Mutating a nanobody against acyl carrier protein

The target is acyl carrier protein: MDKDEVFNKIADLVADQFDVDRSKITGDLNFKNDLDADSIDFVEFVLDMEDTFNAEISDEDAEKLNTINEAVDFVMAHQK

The starting nanobody, numbered sequentially along its chain, is: QVQLVETGGGLVQPGGSLRLSCAASGFRMFLYEMGWARQVPGKGLEWVSYIDNFGDATYQDSVKGRFTISRDNAKSTVYLQMNSLKPEDTAVYYCATIMIRRKYGTITISWGQGTQVTVSS

Computed backbone of the complex, before any changes:
Amino acid sequence: MDKDEVFNKIADLVADQFDVDRSKITGDLNFKNDLDADSIDFVEFVLDMEDTFNAEISDEDAEKLNTINEAVDFVMAHQK
Amino acid sequence: QVQLVETGGGLVQPGGSLRLSCAASGFRMFLYEMGWARQVPGKGLEWVSYIDNFGDATYQDSVKGRFTISRDNAKSTVYLQMNSLKPEDTAVYYCATIMIRRKYGTITISWGQGTQVTVSS
Repeated sequence: MDKDEVFNKIADLVADQFDVDRSKITGDLNFKNDLDADSIDFVEFVLDMEDTFNAEISDEDAEKLNTINEAVDFVMAHQK
Repeated sequence: QVQLVETGGGLVQPGGSLRLSCAASGFRMFLYEMGWARQVPGKGLEWVSYIDNFGDATYQDSVKGRFTISRDNAKSTVYLQMNSLKPEDTAVYYCATIMIRRKYGTITISWGQGTQVTVSS
């Protein structure tokens, strides 16, 4: 899966989970600061990412996922 | 499965301090809110403090300014620093995990075995 495909899948998850207009989603959006995500919403997003990409996100990696680009980079680095 | 083991309880004089530790295993701690509750003799179980997945803490009014909860996900450990202890803080203290699945409308709580804190002269 190339980077654009990964971005589009993650952006779709973000739009659905955080009820945000898909057209306004950019890679530099910050989950906590720009999307007003609370911790429960963020956990739901992490679990949705794991299901979508068939991956397990460690505690260490989850703490690094502050922006949509960082989530894309994680998936690109951990494609299996 | 989920295992929570509390340590650090004991006997302390009023005004003293204790640090409780909760060693967690069998789950990814990041996915959970973590907390402390206490069972005061002759009374029900009451929440003391909890700390969410982002590290933001909430405290019962009676312990604000005296107790500090913290979490170290890398060490799978939750702490409760208890300062300026009072006899009314005497209780069995339980560590807890809290999984909230807003998508499914469920809350799941797992408990440790507890550690006794006694504040007495």

All structures and changes in binding described here come from a computer model's assessment of predicted interfaces, not from measurement.

Trial 1. The nanobody's Asp56 (CDR2) and Arg101 (CDR3) both change to Ser, and predicted affinity is lower. In the parent, the best design so far, Asp56 forms a salt bridge with the target's Lys32, while Arg101 pairs with Glu44 and lies against Leu47. The variant cannot be placed reliably on the target. Losing the complementary charges is a plausible cause, though the mutations cannot be judged separately.

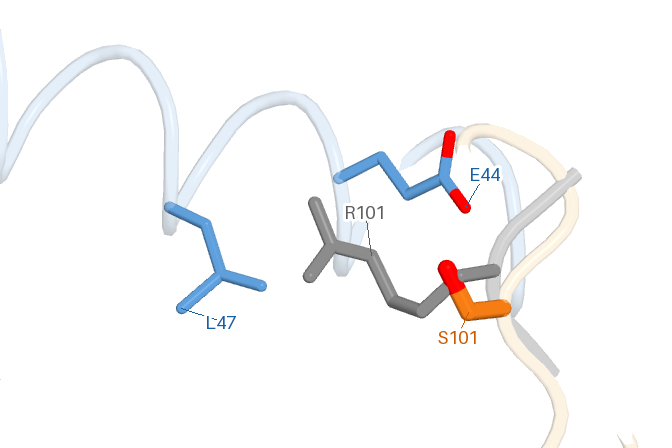
Arg101 to Ser near the target's Glu44 and Leu47, with the old side chain gray, the new one orange and target residues blue. Dashes in these pictures mark polar contacts in a single prediction; the text counts only contacts that most of the models share.

Trial 2. Leu31 to Met in CDR1, with Phe54 to Glu in CDR2, is predicted to be very damaging. The parent's Leu31 touches the target's Leu47, and its Phe54 rests against Lys32, Asp38, Ser39 and Phe42. No dependable pose emerges. Glu would replace an aromatic ring with a negative charge near the target's Asp38, which may be unfavorable, but Met31 could also contribute.

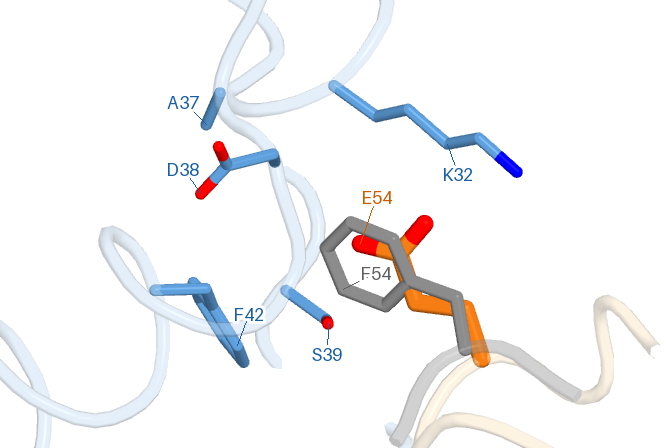
Phe54 to Glu, overlaid on the parent's pose, near the target's Lys32, Asp38, Ser39 and Phe42.

Trial 3. Asp52 to Ser in CDR2, with Arg101 to Lys, underperforms badly in silico. The parent's Asp52 sits against the target's Ser39. Lys keeps the charge that Arg101 offers the target's Glu44, but lacks its flat, hydrogen-bonding guanidinium group. With the variant's position uncertain, either loss could be responsible.

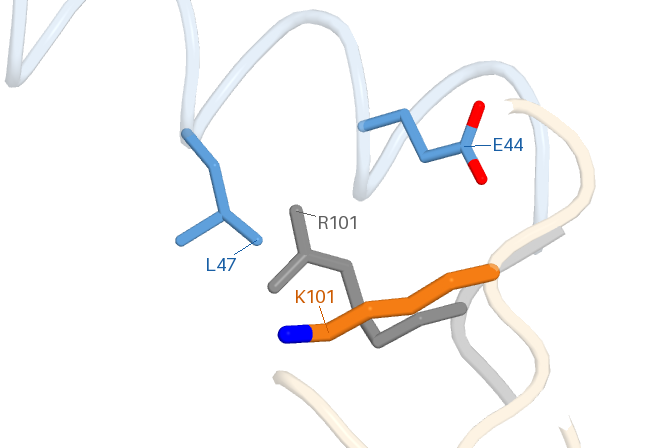
Arg101 to Lys near the target's Glu44 and Leu47.

Trial 4. Arg28 to Phe in CDR1, together with Phe54 to Met, is expected to reduce affinity sharply. The parent's Arg28 makes salt bridges to the target's Glu50 and Glu56 and a hydrogen bond to the backbone of Ile57. Phe can supply none of these, and Met lacks the ring that meets the target's Phe42. These are only possible explanations, as the modelled pose is unreliable.

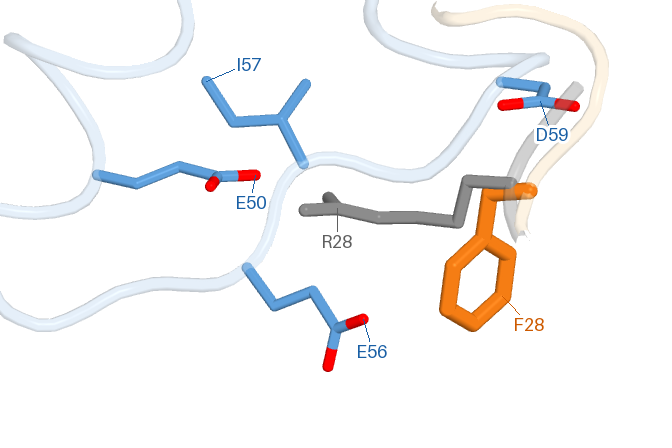
Arg28 to Phe, overlaid on the parent's pose, near the target's Glu50, Glu56 and Ile57.

Trial 5. With Arg28 to Asn and, in CDR3, Arg102 to Tyr, predicted affinity is lower. The parent's Arg102 pairs with the target's Asp38 and Asp41, leans on Ile40 and hydrogen-bonds to Glu44 through its backbone. No clear binding mode is found. Both replacements are neutral, which probably suits these acidic patches less well.

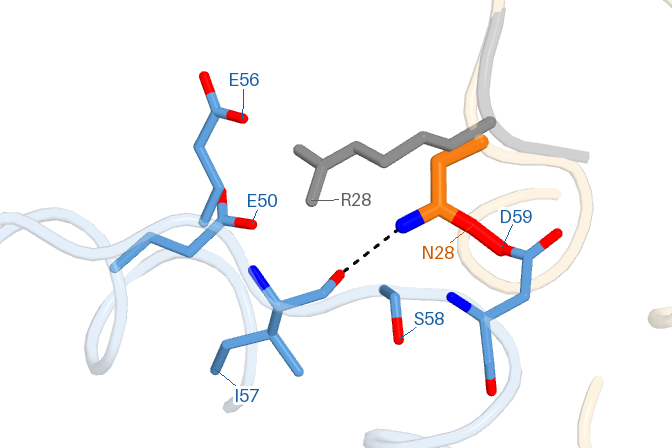
Arg28 to Asn near the target's Glu50, Glu56 and Ile57.

Trial 6. Arg28 to Ser plus Phe54 to Ile underperforms in silico. The variant's contacts are uncertain. Ser lacks the reach and charge to pair with the target's Glu50 and Glu56, while branched Ile may cover the surface around Phe42 less well than a flat ring.

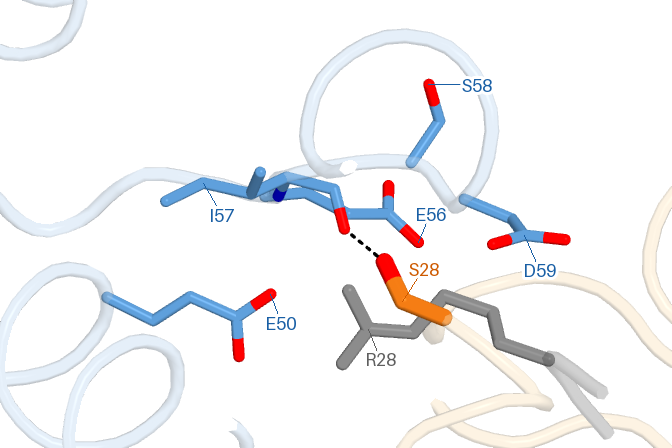
Arg28 to Ser near the target's Glu50, Glu56 and Ile57.

Trial 7. Asn53 to Ser and Phe54 to Leu, neighbors in CDR2, are together predicted to be damaging. The parent's Asn53 hydrogen-bonds to the target's Ser39 and nestles against Ser39 and Val43. Both new side chains are smaller and might leave this patch underfilled, but there is no trustworthy pose to confirm it.

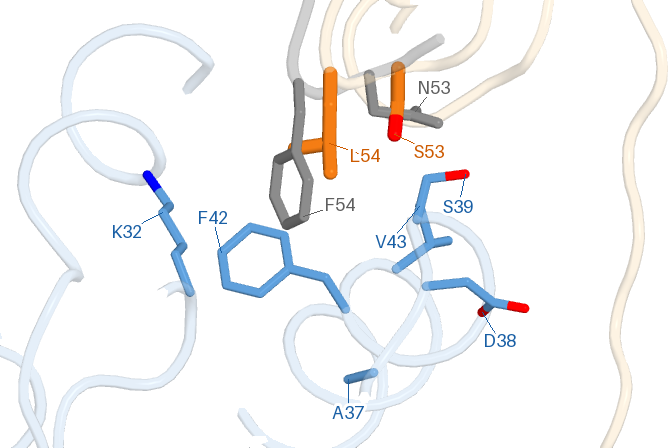
Asn53 to Ser and Phe54 to Leu near the target's Asp38, Ser39, Phe42 and Val43.

Trial 8. For Phe30 to Pro with Leu31 to Gln, both in CDR1, predicted affinity is much lower. The parent's Phe30 contacts the target's Phe42, Asp59 and Ala62, and its backbone hydrogen-bonds to Asp59. Pro has neither an aromatic ring nor a backbone NH, and Gln would put a polar group by the target's Leu47. Either could explain why the model finds no convincing placement.

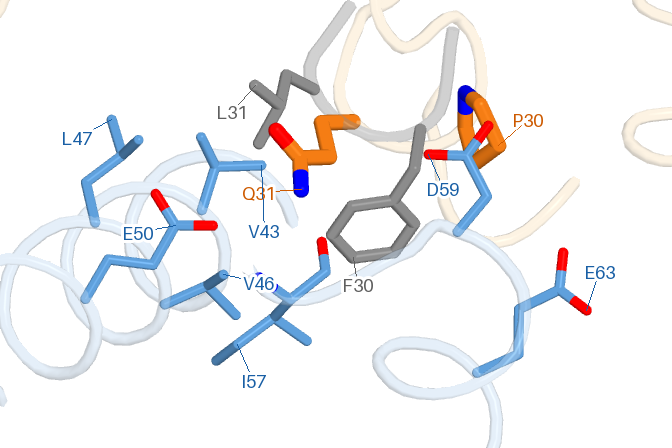
Phe30 to Pro and Leu31 to Gln, overlaid on the parent's pose, near the target's Val46, Leu47 and Asp59.

Trial 9. Arg101 to Phe combined with Arg102 to Ser is expected to reduce affinity greatly. The pair removes the charges that meet the target's Asp38, Asp41 and Glu44, and the pose is left unresolved. Any packing Phe might offer the target's Leu47 apparently cannot compensate.

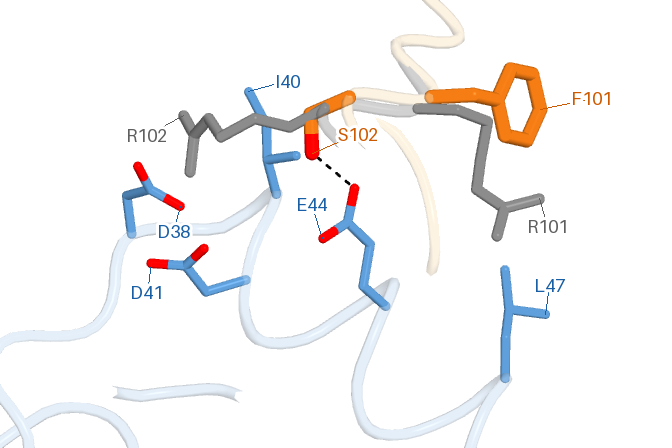
Arg101 to Phe and Arg102 to Ser near the target's Asp38, Asp41, Glu44 and Leu47.

Trial 10. Glu33 to Phe in CDR1 outperforms the parent in silico. Glu33 only grazes the target's Ser39 and Ile40, whereas Phe33 settles against Ile40. The gain probably comes from exchanging an unpaired negative charge, near an acidic surface, for hydrophobic contact. Other contacts shift: the nanobody's Phe30 trades the target's Phe42 for Val46, Arg28 loses its salt bridge to Glu56, and framework Asn73 moves from Glu63 to Asp59. This variant becomes the parent.

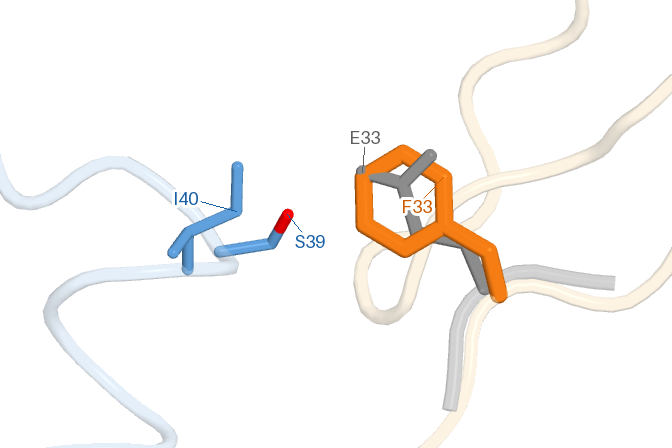
Glu33 to Phe near the target's Ser39 and Ile40.

Trial 11. Arg28 to Lys with Arg102 to His is predicted to be highly damaging. The parent's Arg28 still engages the target's Glu50 and the Ile57 backbone, but the variant has no well-defined pose. Lys retains the charge with a different hydrogen-bonding geometry, while His is shorter and mostly neutral, probably a poor partner for the target's Asp38 and Asp41.

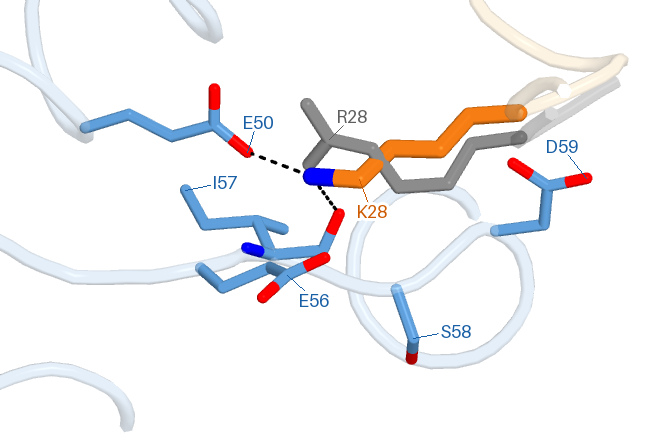
Arg28 to Lys near the target's Glu50, Glu56 and Ile57.

Trial 12. Leu31 to Phe with Tyr32 to His, both in CDR1, is expected to enhance affinity greatly. Where Leu31 reaches only the target's Leu47, Phe31 spreads across Val43, Val46, Leu47 and Ala62. Position 32 makes no lasting contact as either residue. The nanobody's Phe30 also leaves the target's Val46 for Phe42 and Glu63, and Asn73 regains its hydrogen bond to Glu63. Fuller coverage of the hydrophobic helix face is an appealing explanation, but an indirect effect of His32 cannot be excluded. Both mutations pass into the new parent.

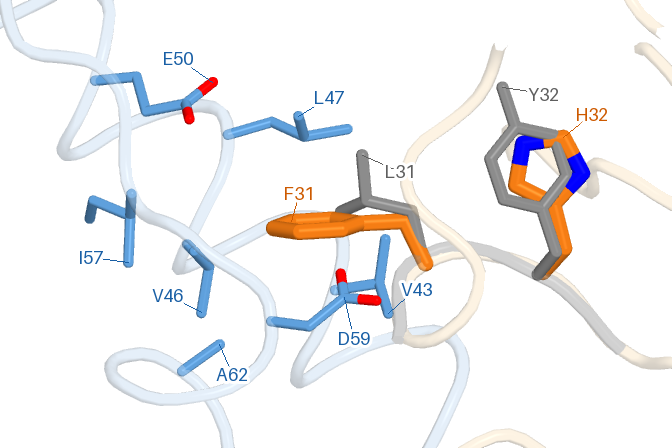
Leu31 to Phe and Tyr32 to His, shown with the target's Val43, Val46, Leu47 and Ala62.

Trial 13. Arg102 to Leu lowers predicted affinity. Leu preserves the packing against the target's Ile40 and the backbone hydrogen bond to Glu44, but gives up the salt bridges to Asp38 and Asp41. As a lone mutation, it suggests that Arg's charged tip contributes something that hydrophobic contact does not replace.

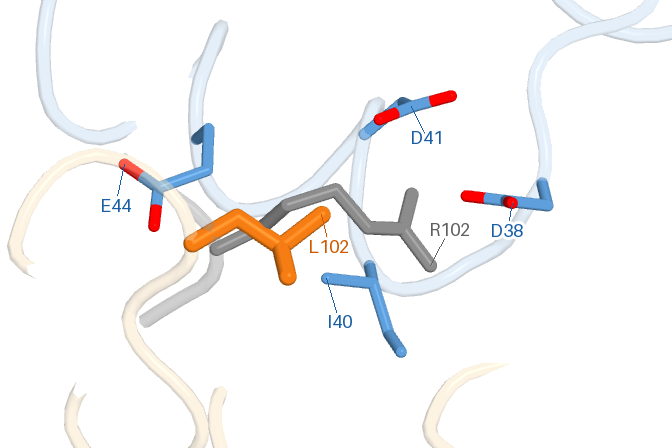
Arg102 to Leu near the target's Asp38, Ile40, Asp41 and Glu44.

Trial 14. Phe54 to Thr, with Lys103 to His in CDR3, underperforms by a wide margin in silico. Thr54 merely brushes the target's Ser39, abandoning Lys32, Asp38 and Phe42, and the nanobody's Asn53 no longer nestles against Ser39 and Val43. His103 keeps the backbone hydrogen bond to the target's Glu44 and adds packing there, but loses the salt bridge that the parent's Lys103 makes with Asp48. Both sites may share the cost.

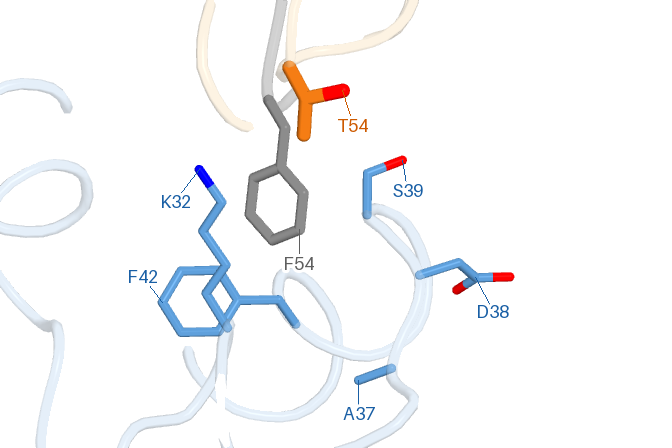
Phe54 to Thr near the target's Lys32, Asp38, Ser39 and Phe42.

Trial 15. Phe54 to Val is expected to reduce affinity. Of the ring's target partners, Val keeps only Ser39. The nanobody's Asp52 also loses its packing with Ser39, and Asn53 with Val43. Hydrophobic character alone thus seems insufficient: the large ring appears both to cover the patch and to keep its CDR2 neighbors seated.

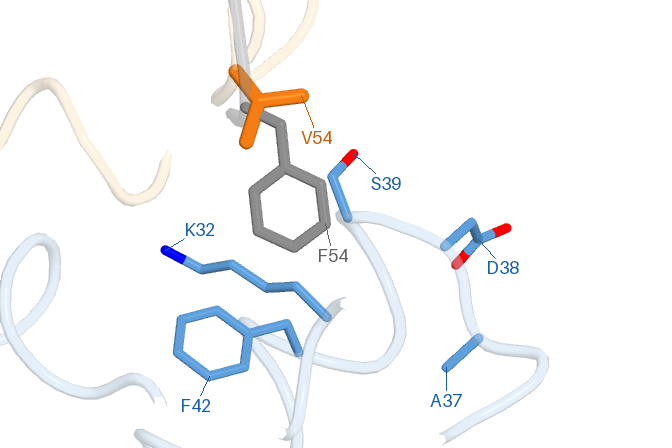
Phe54 to Val near the target's Lys32, Asp38, Ser39 and Phe42.

Trial 16. Tyr104 to Leu in CDR3 is predicted to be tolerated, with affinity essentially unchanged. Neither side chain touches the target consistently. The adjacent Lys103 gains a hydrogen bond to the target's Gln17 and packing with Glu44, yet these bring no evident benefit. The parent keeps Tyr104.

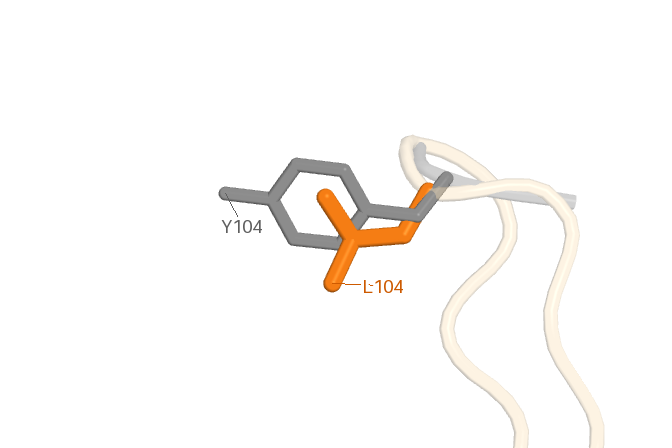
Tyr104 to Leu, with no target residue close enough to be drawn.

Trial 17. Asn53 to Pro with Tyr104 to Leu is predicted to be advantageous. Pro53 gives up Asn's hydrogen bond to the target's Ser39 but stays against Ser39 and Val43. Leu104 again makes no lasting contact, and Lys103 gains the same interactions as in trial 16. Since Leu104 alone is neutral, the improvement points to Pro53. The contacts do not explain it, though Pro may stiffen CDR2 in a suitable shape. Both mutations are carried forward.

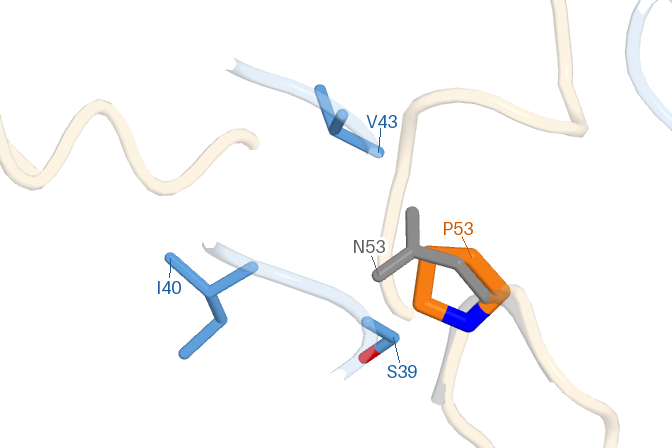
Asn53 to Pro near the target's Ser39, Ile40 and Val43.

Trial 18. With Phe54 to Leu and Arg102 to Lys, predicted affinity is far lower. Leu54 holds on to the target's Ser39 and Phe42 but loses Lys32 and Asp38. Lys102 retains Ile40, Asp41 and the backbone bond to Glu44, but not the salt bridge to Asp38. The nanobody's Arg101 also loses its packing with Glu44. These conservative mutations each shed contact with the target's Asp38, which may add to their joint cost.

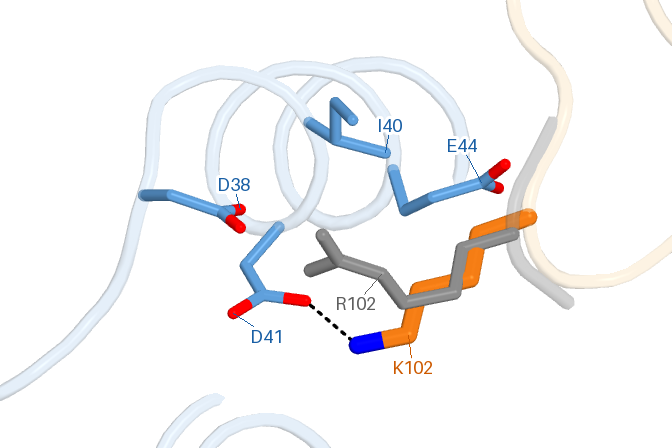
Arg102 to Lys near the target's Asp38, Ile40, Asp41 and Glu44.

Trial 19. Phe33 to Tyr with Lys103 to Arg underperforms in silico. Tyr33 still lies against the target's Ile40, and Arg103 keeps Lys's contacts with Gln17, Glu44 and Asp48 while adding a salt bridge to Asp16. The contacts therefore do not account for the decline. Burying Tyr's hydroxyl or accommodating the larger Arg might carry a cost.

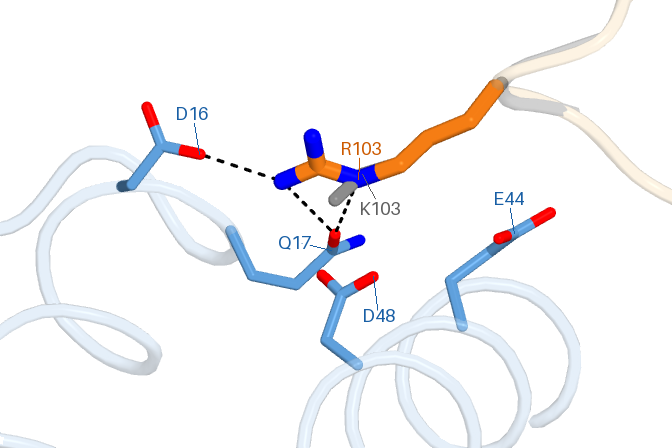
Lys103 to Arg near the target's Asp16, Gln17, Glu44 and Asp48.

The best design is the variant from trial 17, carrying Leu31 to Phe, Tyr32 to His, Glu33 to Phe, Asn53 to Pro and Tyr104 to Leu. Its interface is modelled with confidence, and its predicted affinity is much higher than the starting nanobody's.

Its sequence is: QVQLVETGGGLVQPGGSLRLSCAASGFRMFFHFMGWARQVPGKGLEWVSYIDPFGDATYQDSVKGRFTISRDNAKSTVYLQMNSLKPEDTAVYYCATIMIRRKLGTITISWGQGTQVTVSS

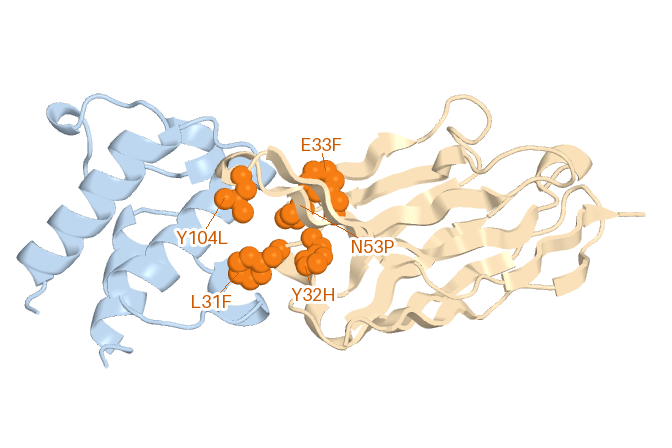
The final complex, with the target pale blue, the nanobody pale orange and side chains that differ from the start as orange spheres.

The predictions favor a binder that covers the hydrophobic face of the target's helix from Ser39 to Glu50 with aromatic rings. The nanobody's Phe33 meets Ile40, Phe31 covers Val43, Val46 and Leu47, and Phe30 and Phe54 share Phe42. Pro suits position 53, against the target's Ser39 and Val43. Position 104 accepts Tyr or Leu, and the role of His32 remains unresolved.

Around this core, the predictions favor long, positive side chains facing the target's acids: Arg28 for Glu50, Arg101 for Glu44, Arg102 for Asp38 and Asp41, and Lys103 for Asp48. The nanobody's Asp56 answers the target's Lys32, and backbone hydrogen bonds tie CDR1 to Asp59 and CDR3 to Glu44.

The clearest things to avoid, each supported by a single mutation, are Glu at position 33, a small side chain at 54 and loss of the charge at 102. Every variant replacing Arg28, Arg101, Arg102 or Phe54 is predicted to bind less well, even with Lys standing in for Arg, although most of that evidence comes from paired mutations. Extra polar contacts do not by themselves guarantee higher predicted affinity.